# Side-chain replacements in a minibinder against TsaE

The binder covers an exposed β-strand edge, with the loops and helical surface beside it, on the bacterial tRNA threonylcarbamoyladenosine biosynthesis protein TsaE. All structures and changes in binding described here are predicted by computation rather than measured.

Target sequence: MAFAHFENQIPTTEWFCESVAETREAGRQLAGLLRGGEVLSLEGPLGAGKTTFVQGLAEGLGCRADEVSSPTFTLVHEYPDGRLPLVHLDLYRLDSPDELAALGFDDLLAGTTIAALEWGDKFPEALPPGVWRFVFSMDGEARKIRRMP

Starting binder, 65 residues: PTREELRREVEESVEWLARMARRGRIRYILLIAGSREDARFQAELMRRLLRELGIRNVKVVEYAR

Backbone model:
């Protein structure tokens, strides 16, 4: 039932999520649309579900999704074992594109790797052309995720 | 921040970072501080503690604002 529903009616541009589980499912559904090499910019306020969405994305690619701790330091978080390699980076703590370059960002974008960037709109000039932009918004406990044209 | 505060930040994180690195989940750690001396202090400490935990394939990158 749920499997057949997702194969026939998976949203491509907008998700309305009323729970953490639904936000995670939206990420799993997006994974089914990815072909390799996409850069995903996840934009929106703190607490809008960006990290939960990435966890769902990793699961949809066939990876074990770890709980991402909120560490003091900026990390490149890798999920190498799924249908497509995924890297997850949260740009919240960065103040300049030079700090992003210091992480070796360009090297992370090789091959079929999917890059999921929380706060990806901080340095738009550092991103390649063709970025998939997703705007996250909150309405009480509900979350809306929209892919921008 | 004091040197003790800088040390504590590394010490509180390093076991978790090592576990993630063993799973192949982390390749880069960026350490940003308000001075080159502080960034280097944290980076050298992080590198030492990760090596003591058997982690050799994580790049610790320091950056002074």
């Amino acid at each position: 039932m749920a499997f057949a529903h997702f194969e026939n009616q998976i949203p491509t541009t907008e998700w309305f999520c009323e729970s953490v589980a639904e936000t995670r499912e939206a990420g799993r559904q997006l994974a089914g649309l990815l072909r390799g090499g996409e850069v995903l910019s996840l934009e929106g306020p703190l607490g809008a579900g960006k990290t939960t969405f990435v966890q769902g994305l990793a699961e949809g690619l066939g990876c074990r999704a770890d709980e991402v701790s909120s560490p003091t330091f900026t990390l490149v978080h890798e999920y190498p074992d799924g249908r497509l390699p995924l890297v997850h980076l949260d740009l919240y703590r960065l103040d300049s594109p030079d700090e992003l370059a210091a992480l070796g960002f360009d090297d992370l974008l090789a091959g079929t790797t999917i890059a999921a960037l929380e706060w990806g709109d901080k340095f738009p000039e550092a991103l390649p052309p063709g970025v998939w932009r997703f705007v996250f918004s909150m309405d009480g406990e509900a979350r809306k995720i929209r892919r921008m044209p | 921040p004091t040197r003790e505060e800088l040390r504590r930040e590394v010490e509180e994180s390093v076991e978790w970072l090592a576990r993630m690195a063993r799973r192949g989940r982390i390749r880069y750690i960026l350490l940003i501080a308000g001075s080159r001396e502080d960034a280097r202090f944290q980076a050298e400490l992080m590198r030492r503690l990760l090596r003591e935990l058997g982690i050799r394939n994580v790049k610790v990158v320091e950056y002074a604002r």

Each trial alters the parent, meaning the best design so far, and is compared with it. Replacements always refer to the binder.

1. L30, in the binder's first strand, forms a backbone hydrogen bond with target T74 and lies against T74, E99 and L103. What does L30F do? Prediction: The rank is about the same, and the parent stays. The variant cannot be placed reliably on the target, so how the larger ring fits is unknown.

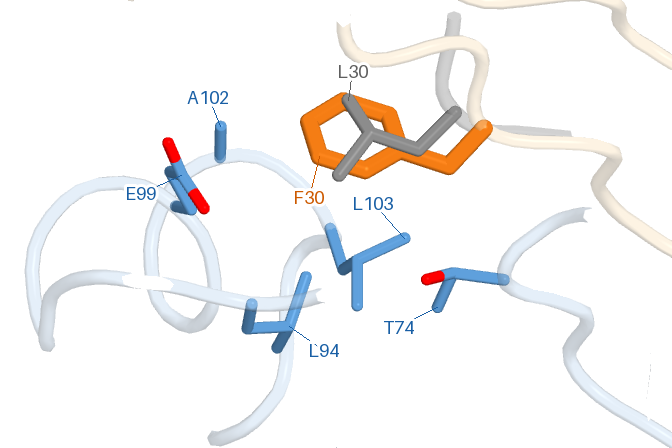
L30F near target T74, L94, E99, A102 and L103, with the old side chain gray, the new one orange and target residues blue. Here and below, any dashes link polar atoms that lie close in one sampled model; a bond that most other predictions lack is treated as absent in the text.

2. M20, in the binder's first helix, has no steady target contact, while L30 meets target T74, E99 and L103. How does M20R/L30V fare? Prediction: It ranks lower and is dropped. Its binding geometry is uncertain, and the cost could come from the added charge, the shorter strand side chain or both.

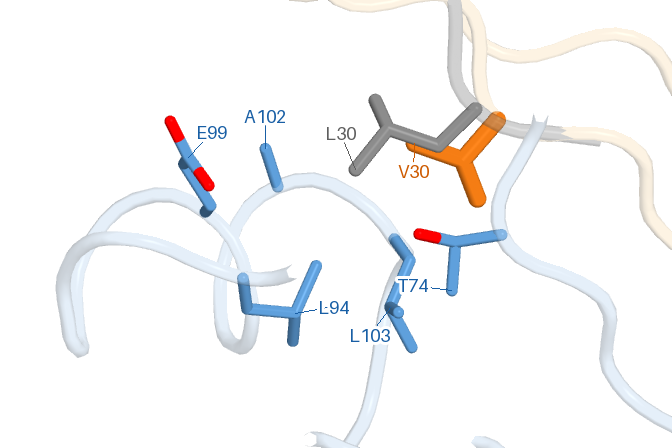
L30V with target T74, L94, E99, A102 and L103.

3. E9, in the binder's first helix, only grazes target T72 and F73. What follows from E9M? Prediction: Predicted affinity is essentially unchanged, so E9 remains. Methionine rests more fully against both residues, but this extra nonpolar contact appears to add little.

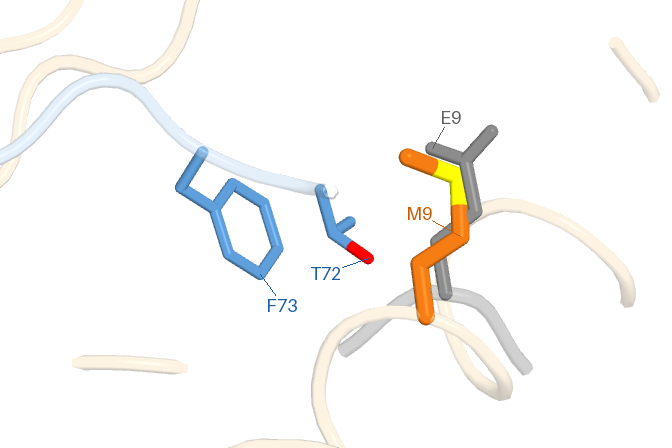
E9M with target T72 and F73.

4. L31, in the binder's first strand, leans on the ring of target F73. Does L31M matter? Prediction: The predicted effect is neutral, and leucine stays. Methionine also reaches F73, suggesting that a flexible hydrophobic chain of similar size can do the same job.

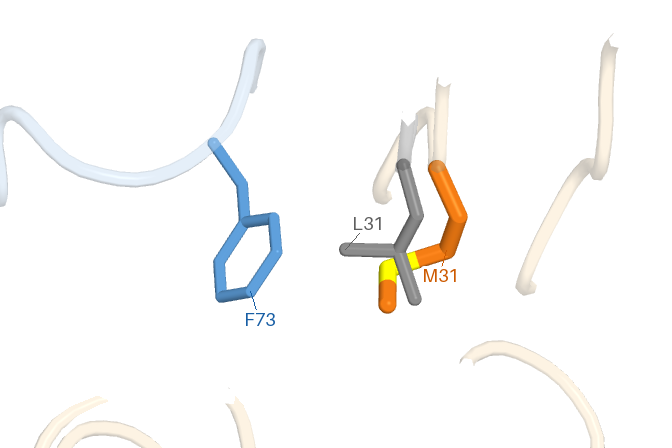
L31M beside target F73.

5. Binder Y28 pairs its backbone with target V76 and touches V76, L103 and L108, whereas R47, in the binder's second helix, has no lasting target contact. What is the effect of Y28F/R47E? Prediction: The variant ranks level with the parent and is not kept. F28 retains the backbone bond and the contacts with V76 and L108 but loses L103. The tyrosine hydroxyl seems dispensable, although neither replacement is tested alone.

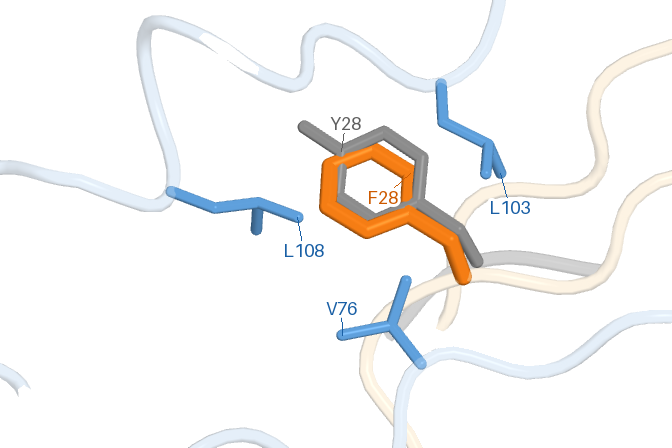
Y28F with target V76, L103 and L108.

6. L17, in the binder's first helix, contacts target L75, and binder L30 sits against target T74, E99 and L103. Where does L17A/L30K rank? Prediction: Lower, so the parent stands. No dependable model of the complex emerges. Alanine may remove useful hydrophobic contact, and lysine may be costly to bury even near acidic E99, but the two effects cannot be separated.

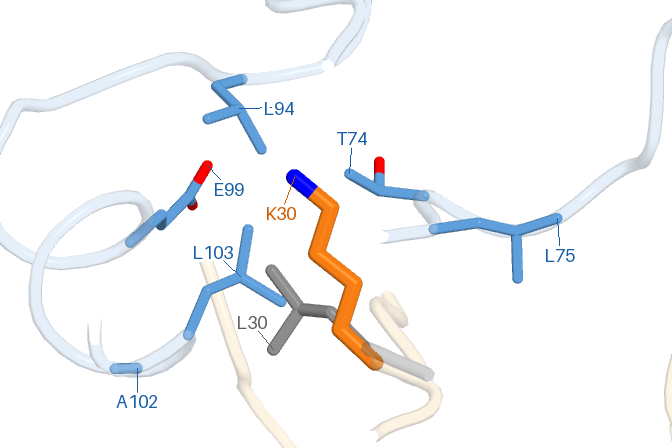
L30K, laid onto the parent's pose, with target T74, L75, L94, E99, A102 and L103.

7. Binder L17 and target L75 meet leucine to leucine. What happens with L17R alone? Prediction: Predicted affinity decreases, and L17 is retained. The new contacts are unresolved, but a charged group is plausibly a poor partner for this nonpolar surface.

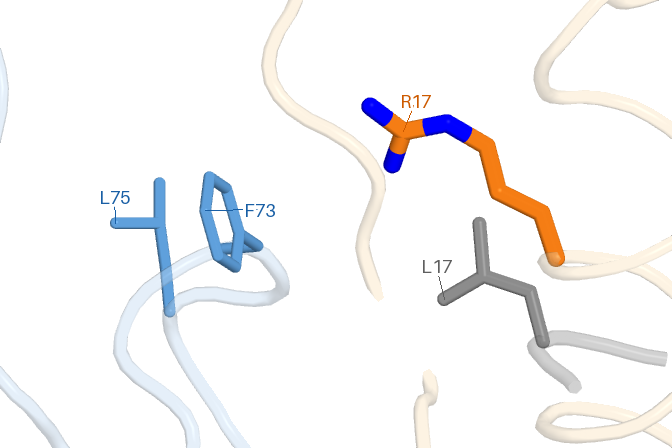
L17R with target F73 and L75.

8. Binder L31 presents an aliphatic side chain to target F73. How does L31W compare? Prediction: The predicted effect is negative, and the replacement is discarded. The variant has no trustworthy placement. Since methionine is tolerated here, the bulk and rigidity of tryptophan may be the difficulty.

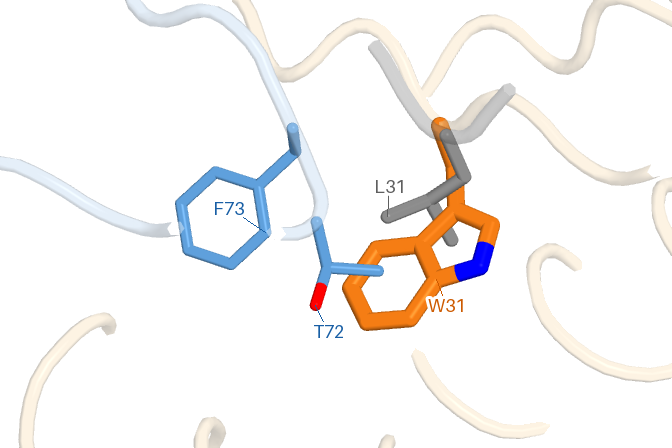
L31W with target T72 and F73.

9. V10, in the binder's first helix, brushes target F73, which binder L31 contacts more fully. What does V10M/L31Y do? Prediction: The pair ranks lower and is not carried forward. Its bound arrangement is unclear. A poor fit for large rings at position 31 would agree with trial 8, though V10M may contribute.

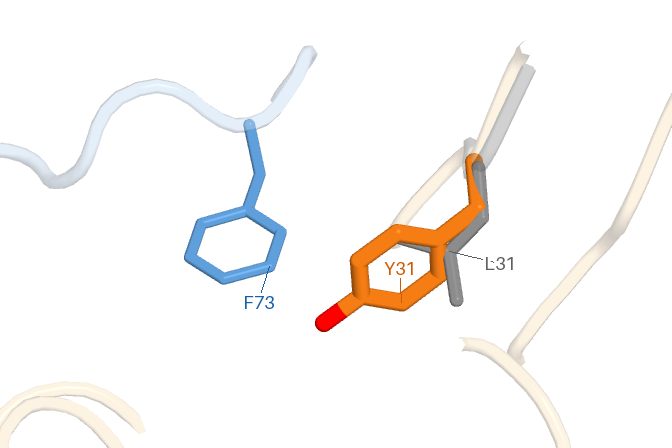
L31Y beside target F73.

10. Binder V10 lies at the fringe of target F73, and binder L30 adjoins target T74, E99 and L103. What comes of V10I/L30H? Prediction: A decrease in predicted affinity leaves the parent in place. With no reliable structure, one can only suggest that polar histidine suits the site less well than leucine, or that isoleucine crowds its neighbors.

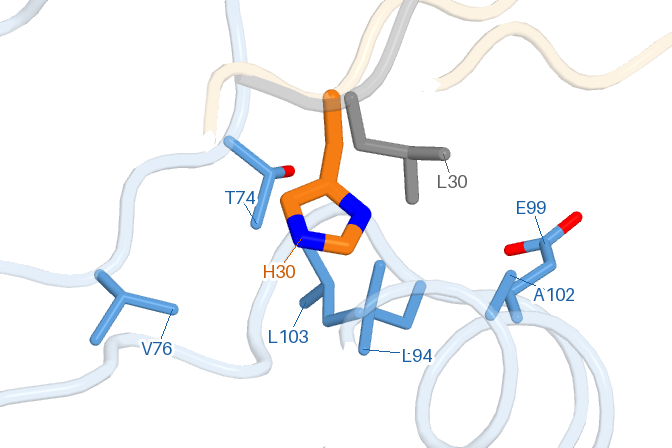
L30H, laid onto the parent's pose, with target T74, V76, L94, E99, A102 and L103.

11. The ring of binder Y28 spans target V76, L103 and L108, and its backbone bonds to V76. How does Y28I fare? Prediction: It ranks far higher and becomes the parent. I28 keeps the backbone bond and touches V76 and L103, but not L108. Binder R25 gains contact with target D66 and Y79, and binder R27 meets target V76 while losing its salt bridge to E78. Because phenylalanine brought no evident gain, the benefit may come from isoleucine's compact, β-branched shape, which favors a strand.

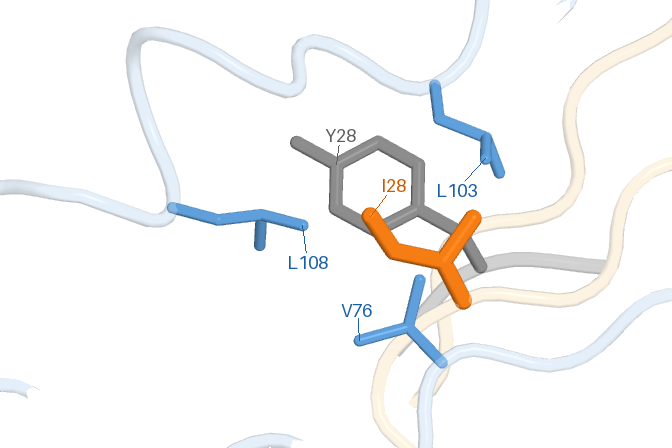
Y28I with target V76, L103 and L108.

12. In this parent, binder L30 hydrogen-bonds through its backbone to target T74 and touches T74 and L103. What is the effect of L30V? Prediction: Predicted affinity increases, and V30 is carried forward. The binder shifts, bringing V30 against target F73 and L75, and binder I29 now pairs with target V76, which suggests that the strand has slipped by one residue. Binder M20, R25 and I26 gain contact with target V68, D81 and Y79, respectively. Binder W16 and L17 leave target L75, and R25 loses its hydrogen bond to the backbone of target R64. Valine may suit this new alignment. The same replacement was part of the lower-ranking trial 2, so M20R or the presence of Y28 could account for the difference.

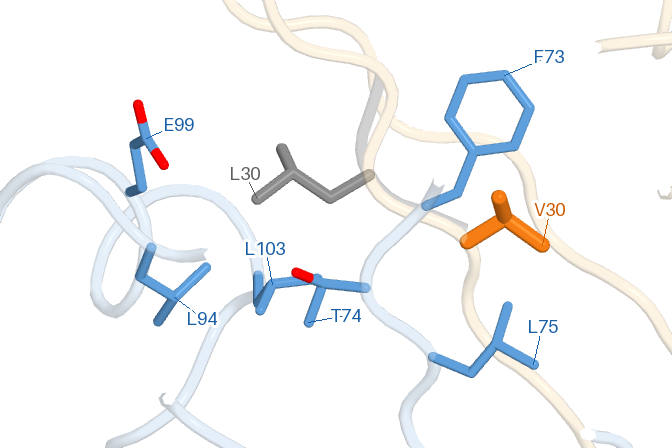
L30V with target F73, T74, L75, L94, E99 and L103.

13. R23, in the binder's first helix, forms a salt bridge with target D66 while lying near the like-charged target R64. Binder I29 pairs with the backbone of target V76 and nestles among V76, L103 and L108. What follows from R23Y/I29V? Prediction: The predicted effect is strongly negative, and neither is kept. The complex cannot be modelled with confidence. Losing the salt bridge, underfilling the hydrophobic patch or both could be responsible.

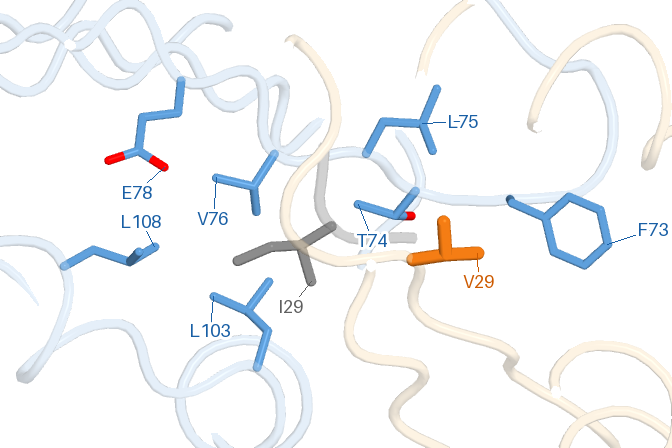
I29V with target residues including V76, L103 and L108.

14. P1, at the binder's N-terminus, makes no consistent contact with the target. Does P1M matter? Prediction: It ranks far lower, so proline stays. M1 has no steady contact either, yet the binder moves. Its W16 and L17 return to target L75, and L17 also meets F73. Binder R25 and I26 lose target D81 and Y79, and binder R27 loses its backbone bond to target E78. The contacts do not explain how position 1 causes this.

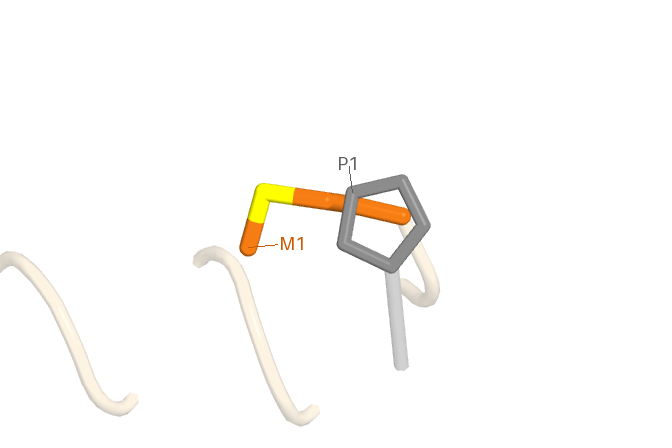
P1M, with no target residue close enough to be drawn.

15. In the binder's first helix, S13 touches target F73, and W16 lies along target S69, S70 and P71. Where does S13V/W16V rank? Prediction: Higher, and both replacements join the parent. V13 stays against F73, while V16 meets target V68. Binder E9 and M20 gain contact with target F73 and E67, respectively. A nonpolar partner for F73 and less bulk beside the loop may let the helix settle better, but neither replacement can be credited alone.

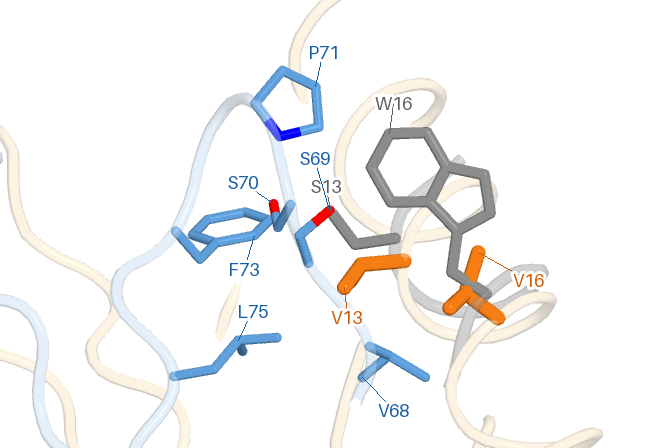
S13V/W16V with target V68, S69, S70, P71, F73 and L75.

16. The binder's C-terminal R65 forms salt bridges with target D95 and E99 and a hydrogen bond to the backbone of target R93. What does R65V do? Prediction: Predicted affinity decreases sharply, and arginine is retained. No convincing bound structure results. Valine is short and uncharged, so loss of these polar links is the likely cause.

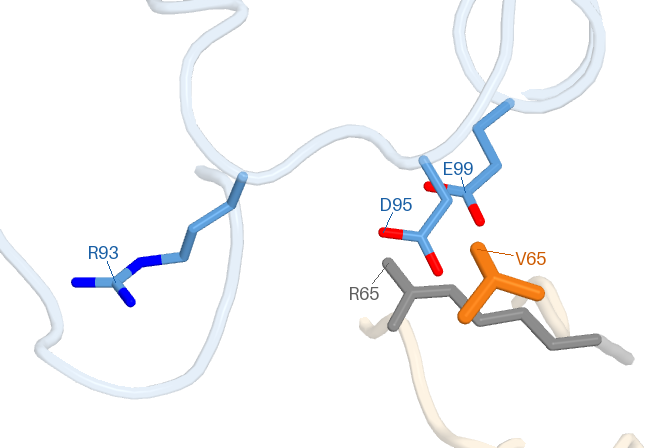
R65V, laid onto the parent's pose, with target R93, D95 and E99.

The best design is that of trial 15, which carries S13V/W16V/Y28I/L30V. It ranks far higher than the start, and its interface is predicted with confidence.

Final sequence: PTREELRREVEEVVEVLARMARRGRIRIIVLIAGSREDARFQAELMRRLLRELGIRNVKVVEYAR

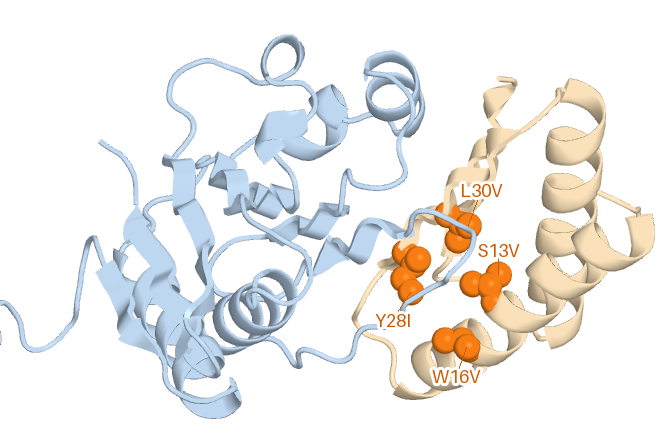
The final complex, with the target pale blue, the binder pale orange and side chains that differ from the start shown as orange spheres.

Against TsaE, the predictions favor a binder strand that pairs with the target's strand edge. In the final model, binder R27, I29 and L31 make backbone hydrogen bonds with target E78, V76 and T74, respectively. Moderately sized aliphatic side chains suit both faces of this strand: I29 and L31 point toward the patch around target L103, while I28 and V30 cover target H77, L75 and F73. Binder E9, V13, I32, Q42 and M46 also gather around F73, and valines at binder positions 13 and 16 are favored as a pair.

At the acidic margins, the predictions favor arginine, most clearly binder R65 against target D95 and E99, and possibly binder R23 against target D66. They argue against arginine at binder position 17, large rings at 31 and, less certainly, lysine or histidine at 30, all tested before the binder shifted. They also favor keeping binder P1 and the R23 and I29 pair. Because a small replacement can realign the strand, each preference should be rechecked whenever the parent changes.